Engineer: The target is a bacterial SMI1/KNR4 family protein: MNKVELKQLLISSGVPKDLFSLDGGLPNESLCLNNADGIWEVYYSERGMKSQLQKFTSEEEACNYFYKNVLELLS

The starting binder is a nanobody: DVQLVESGGGLVQPGGSLRLSCAASGFTFSDYALGWFRQAPGKEREFIGAISAKRGYTFYAVSEKGRFTISRDNSKNTLYLQMNSLRPEDTAVYYCAAGRYVGTKSEGYYYWGQGTLVTVSS

Co-folded model of the target and the binder:
């Protein structure tokens, strides 16, 4: 899936908006998706730091990984 | 049989506090995400907050953040809602629910209690 589809899926599934950011940054205790110069990043943001950072060259791989990790956090 | 039973509701003065309990039976409590919802007369059921099973991660509706605290005690199969600084607008029937994931939509929860009434009035 792409980023637009991911956002729609998170909203339609009722995922709390405070759990995630699709625009990177260092929000409090959130799973984050970012694209930096063509490299997709997925990480957990806590205490102003990125943790468990994973990098992808494919938007699809990054978005699928992101959604899987959101569900794990919510279970 | 699966059962969720809310208790601790009642009449309370504005500014007061109340602790609700939700006793669970008939399923492996520690495997379920748990949520609190409420429904005021003439309104739709409203999400209050939830707690995940694996990490105990808590989420709250923006309007309730800071006043309400959700906790769970897996040894007692019980979910709690601590409500502080209560207002007349908090008058509603309060429901607990259980499902696979934390979520803000009632459709995501499999099991529901019958509700406990909270009335905030002078």
């Amino acid at each position: 899936m792409n980023k637009v589809e991911l956002k729609q899926l998170l909203i339609s599934s009722g995922v709390p908006k405070d759990l995630f950011s699709l625009d990177g940054g260092l929000p409090n205790e959130s799973l984050c998706l970012n694209n930096a110069d063509g490299i997709w990043e997925v990480y957990y943001s806590e205490r102003g730091m990125k943790s468990q950072l994973q990098k992808f060259t494919s938007e699809e791989e990054a978005c699928n990984y992101f959604y899987k990790n959101v569900l794990e956090l919510l279970s | 049989d699966v059962q969720l039973v809310e208790s601790g509701g009642g009449l309370v003065q504005p500014g007061g506090s109340l602790r609700l309990s939700c006793a669970a039976s008939g399923f492996t409590f520690s495997d379920y995400a748990l949520g609190w919802f409420r429904q005021a007369p003439g309104k739709e059921r409203e999400f209050i907050g939830a707690i995940s099973a694996k990490r105990g991660y808590t989420f709250y509706a923006v309007s309730e953040k800071g006043r309400f605290t959700i906790s769970r005690d897996n040894s007692k199969n019980t979910l709690y809602l601590q409500m502080n600084s209560l207002r007349p607008e908090d008058t509603a029937v309060y429901y607990c629910a259980a499902g696979r994931y934390v979520g803000t939509k009632s459709e995501g929860y499999y099991y529901w209690g019958q509700g406990t009434l909270v009335t905030v009035s002078s």

Where do they meet?

Analyst: The structures are computed, and every effect on binding is a model's judgement of the interface, not a measurement. Numbering runs sequentially along each chain.

The site includes the target's C-terminal stretch, L71 to S75, and a patch comprising S12, G14, P16 and L19. In the binder's CDR2, A53 and K54 form backbone hydrogen bonds with target S75, and K54 makes a salt bridge with E72. Binder R55, Y57 and F59 rest against target L73, L19 and P16, respectively. In CDR3, Y101 covers target L71, L74 and S75, while V102, T104 and K105 hydrogen-bond to the target backbone at L74, G14 and S12.

Engineer: What does R to D at binder position 55 do?

Analyst: It is predicted to be strongly deleterious. R55 lies against target L73, and with aspartate the model finds no reliable pose. Reversing the charge near target E72 may be unfavorable, though that is an inference.

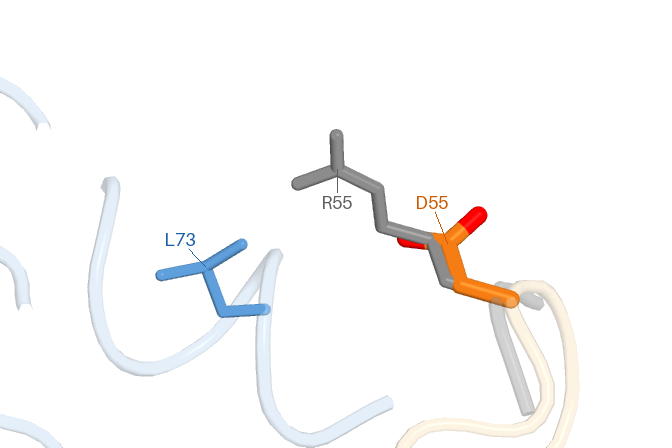
R to D at position 55 beside target L73, with the old side chain gray, the new one orange and target residues blue. These views use one predicted model apiece and draw its polar contacts as dashes; the text counts only contacts that most of the models share.

Engineer: And V to Y at position 102, in CDR3?

Analyst: That mutant is much less likely to bind, by the model. Valine both packs against target L74 and bonds to its backbone, whereas the tyrosine mutant cannot be placed with confidence. Such close backbones probably leave little room for a ring.

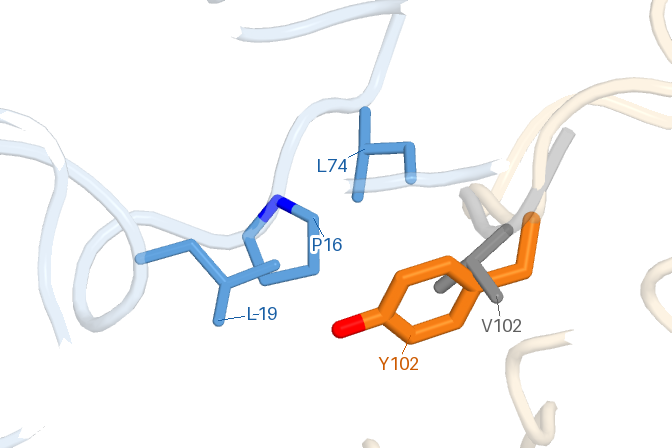
V to Y at position 102, with target P16, L19 and L74.

Engineer: How about S to M at position 52, in CDR2?

Analyst: The prediction is deleterious. Serine only grazes target L73, L74 and S75. Methionine leaves the pose uncertain, perhaps because it is too long for that space.

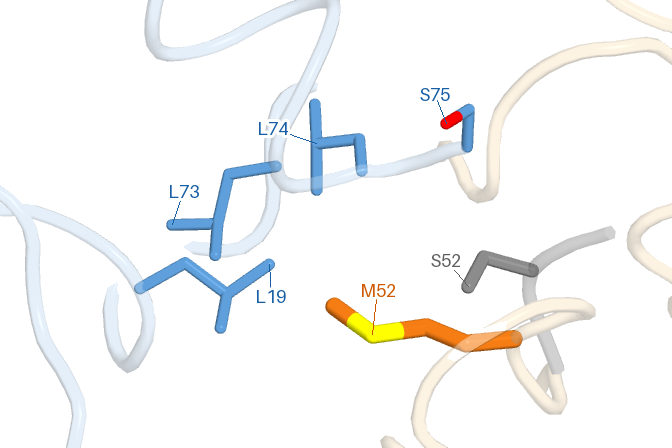
S to M at position 52, with target L19 and L73 to S75.

Engineer: What of A to L at position 33, in CDR1?

Analyst: By the model, binding becomes far less likely. Alanine just reaches target L74, and leucine yields no dependable complex. Its bulk may crowd the neighboring loops. The starting design remains the running best.

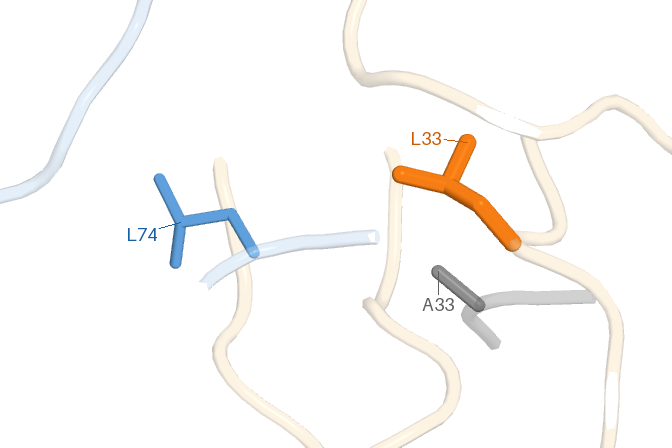
A to L at position 33, with target L74.

Engineer: What happens with S to T at position 52?

Analyst: It is predicted to be strongly beneficial, and this mutant becomes the running best. Threonine packs against target L74, which serine only brushed. One added methyl plausibly fills a gap too small for methionine. The gain comes even though binder R55 and Y57 lose their packing on target L73 and L19.

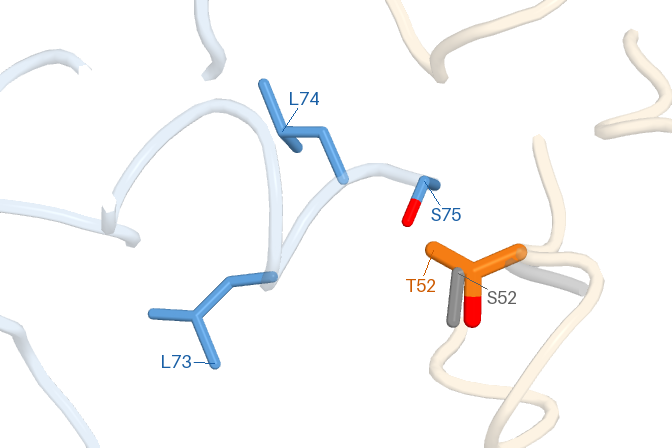
S to T at position 52, with target L73, L74 and S75.

Engineer: With T52 carried forward, what about R to N at position 100?

Analyst: This mutant is less likely to bind, by the model. Either side chain at this CDR3 position makes only marginal contact with target L74 and S75, so the contacts do not explain the drop.

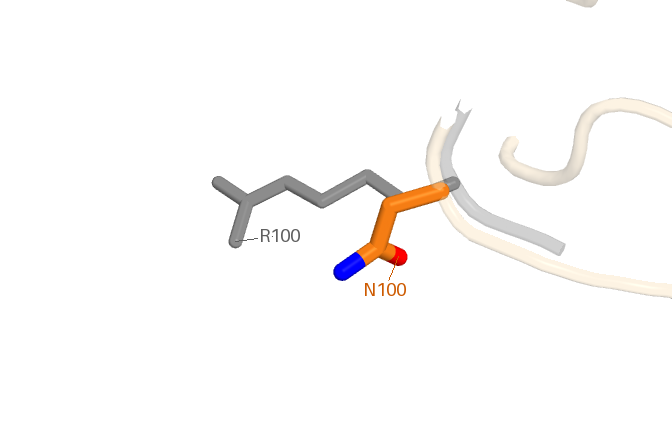
R to N at position 100, with no target residue close enough to draw.

Engineer: Suppose A to G at position 53 comes with Y to F at position 101?

Analyst: Together they are predicted to be highly deleterious. In the running best, A53 skims target S75 and Y101 lies across L71, L74 and S75. The mutant has no trustworthy pose. Glycine may loosen CDR2, or the tyrosine hydroxyl may matter, but the two effects cannot be separated.

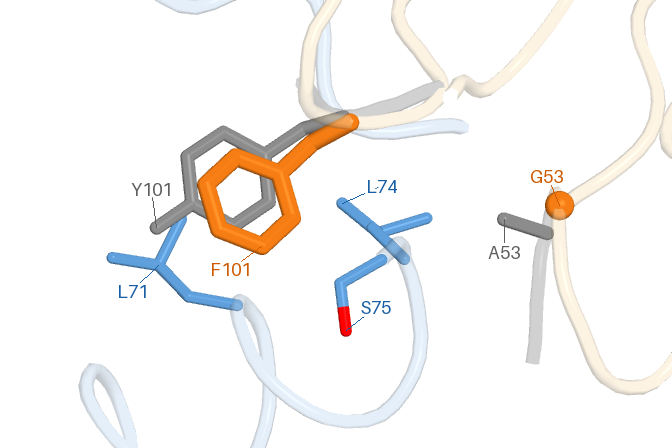
A to G at position 53 and Y to F at position 101, with target L71, L74 and S75.

Engineer: And A to Y at position 53 with Y to D at position 101?

Analyst: The model rates that pair much less likely to bind. The nanobody adopts a different pose, trading these positions' C-terminal contacts for others. Y53 hydrogen-bonds to target N28 and leans on E29 and R47, while D101 meets target E46 and S51. New contacts need not mean a better interface, and neither mutation can be blamed alone.

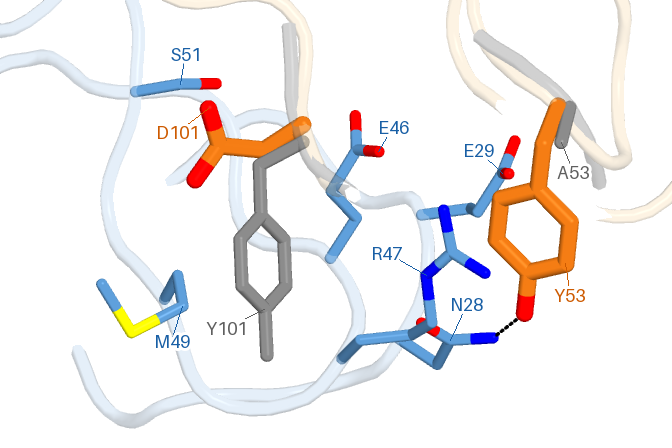
A to Y at position 53 and Y to D at position 101 in the mutant's pose, with target N28, E29, E46, R47 and S51.

Engineer: What does F to V at position 59 give?

Analyst: A strongly deleterious prediction. In the running best, this CDR2 ring spans target P16, L19 and L74. With valine no convincing pose emerges, and it is probably too short to bridge that hydrophobic patch.

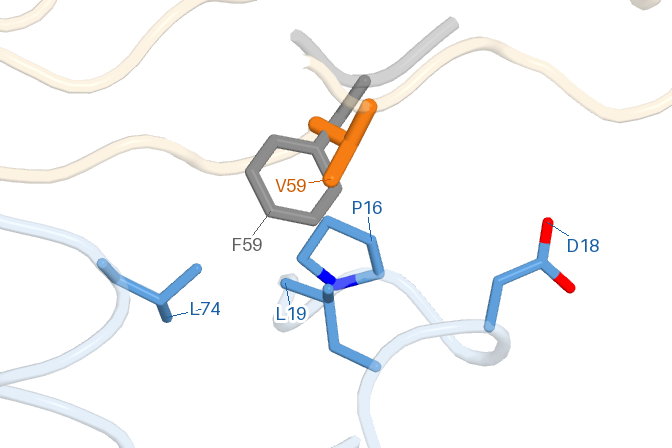
F to V at position 59, with target P16, D18, L19 and L74.

Engineer: And F to I at position 59?

Analyst: Binding is again far less likely, by the model, and the placement is unreliable. Isoleucine is hydrophobic and larger than valine, which suggests that the patch needs the reach and flat face of the ring.

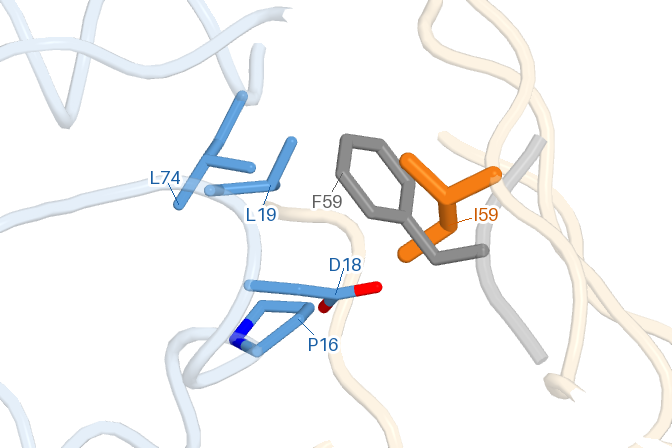
F to I at position 59, with target P16, D18, L19 and L74.

Engineer: How does V to W at position 102 fare?

Analyst: It is predicted to be severely deleterious. Valine's close fit against target L74 gives way to an uncertain pose. Tryptophan and tyrosine both point to a size limit here.

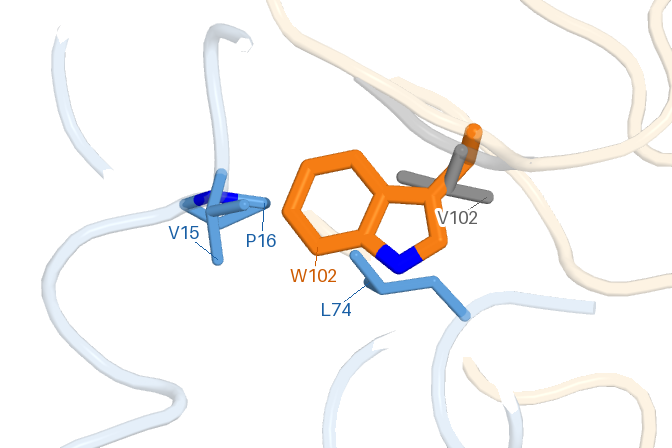
V to W at position 102, with target V15, P16 and L74.

Engineer: What about G to S at position 103, in CDR3?

Analyst: That mutant is more likely to bind, by the model, and becomes the running best. Glycine has only a glancing contact with target G14, while serine hydrogen-bonds to the backbone of target S13. A small polar group seems to suit this spot, where a helix gives way to a loop.

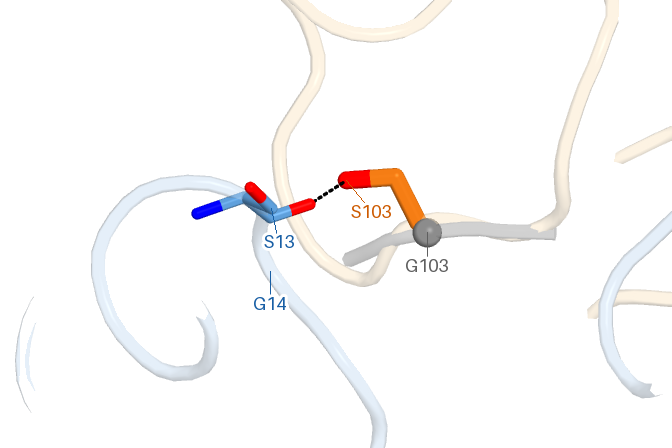
G to S at position 103, with target S13 and G14.

Engineer: Keeping T52 and S103, what follows from A to R at position 53 plus R to Y at position 100?

Analyst: The pair is strongly deleterious in the prediction. Beforehand, A53 shares a backbone hydrogen bond with target S75, and R100 sits at the fringe of L74 and S75. Afterward, the model cannot settle on a complex. Crowding around the target's terminus is possible, but either mutation could be responsible.

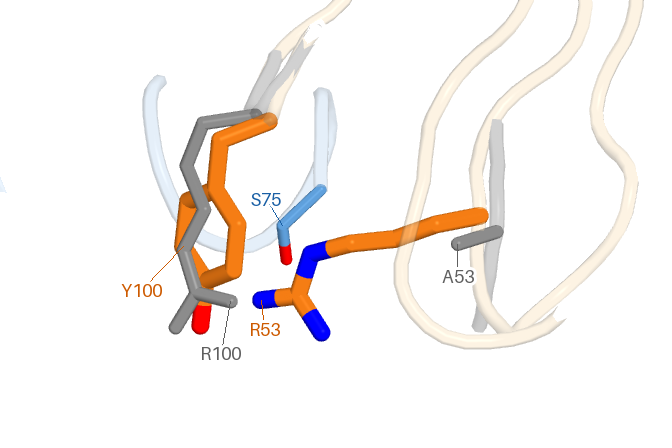
A to R at position 53 and R to Y at position 100, with target S75.

Engineer: And T to S at position 52 with Y to R at position 57?

Analyst: The combination is predicted to be beneficial and is carried forward as the running best. Position 52 gives up its packing on target L74 and returns to light contact. Y57 was hardly touching target L73, whereas R57 lies along target E29 and hydrogen-bonds to its backbone and to Y44. Arginine's long reach and polar tip may offset the lost methyl, although no mutant tests R57 alone.

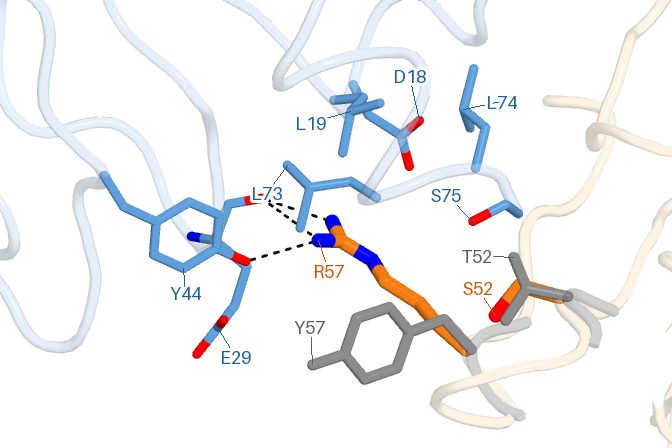
T to S at position 52 and Y to R at position 57, with target E29, Y44 and L73 to S75.

Engineer: What does S to L at position 103 do?

Analyst: It makes binding less likely, by the model. Leucine packs against target G14 and V15, but its side chain cannot make serine's hydrogen bond to S13. Binder A53 also loses its backbone bond to target S75. The added packing apparently does not repay those losses.

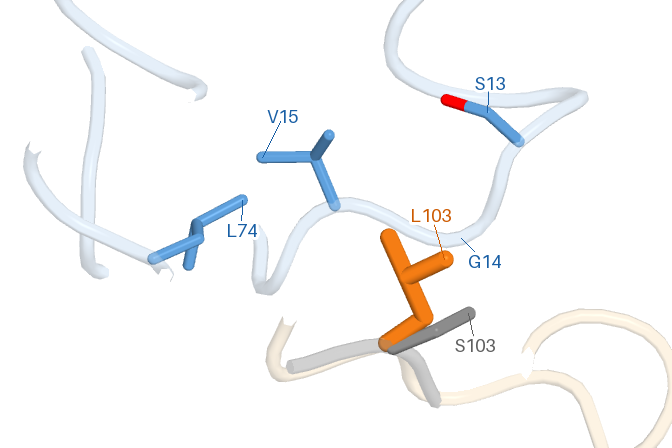
S to L at position 103, with target S13, G14, V15 and L74.

Engineer: And S to R at position 103?

Analyst: That is predicted to be highly deleterious. Where serine bonds to target S13, arginine gives no credible pose. It can donate hydrogen bonds too, so its size or charge is the likelier problem.

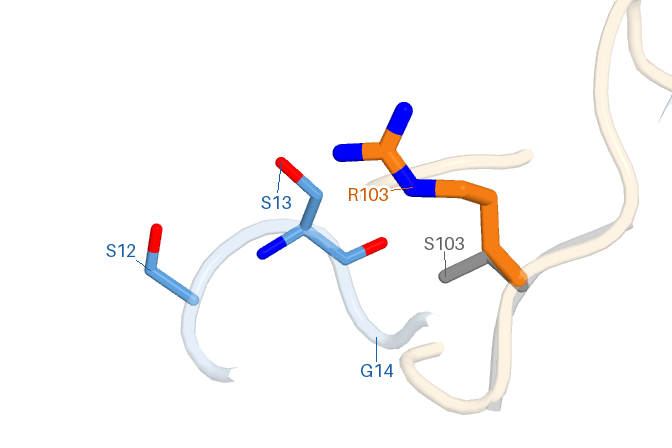
S to R at position 103, with target S12, S13 and G14.

Engineer: Which design ranks highest overall?

Analyst: The one carrying Y to R at position 57 and G to S at position 103, with serine back at 52. By the model, it is much more likely to bind than the start, and its interface is confidently predicted: DVQLVESGGGLVQPGGSLRLSCAASGFTFSDYALGWFRQAPGKEREFIGAISAKRGRTFYAVSEKGRFTISRDNSKNTLYLQMNSLRPEDTAVYYCAAGRYVSTKSEGYYYWGQGTLVTVSS

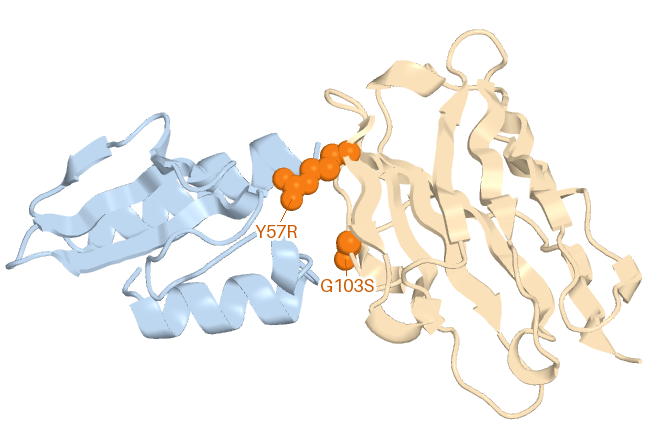
The whole complex, with the target pale blue, the binder pale orange and the changed side chains, R57 and S103, as orange spheres.

Engineer: So what does this target want from a binder?

Analyst: The predictions favor hydrophobic cover for target L74 and its surroundings, from an aromatic F59, a compact V102 and Y101. Backbone hydrogen bonds from binder A53, K54, V102 and T104 hold the target's terminus and its G14 loop, and K54 supplies a positive charge for target E72.

They also favor a small hydrogen-bonding side chain at binder position 103. Position 52 should stay small: threonine is preferred alongside Y57, while the best design pairs serine with an R57 that reaches target E29 and Y44.

They disfavor bulk at binder positions 33, 52, 102 and 103, branched aliphatic side chains at 59, aspartate at 55 and asparagine at 100. Every paired mutation involving A53 or Y101 is predicted to be strongly deleterious, so both are best kept, though their separate roles remain unresolved.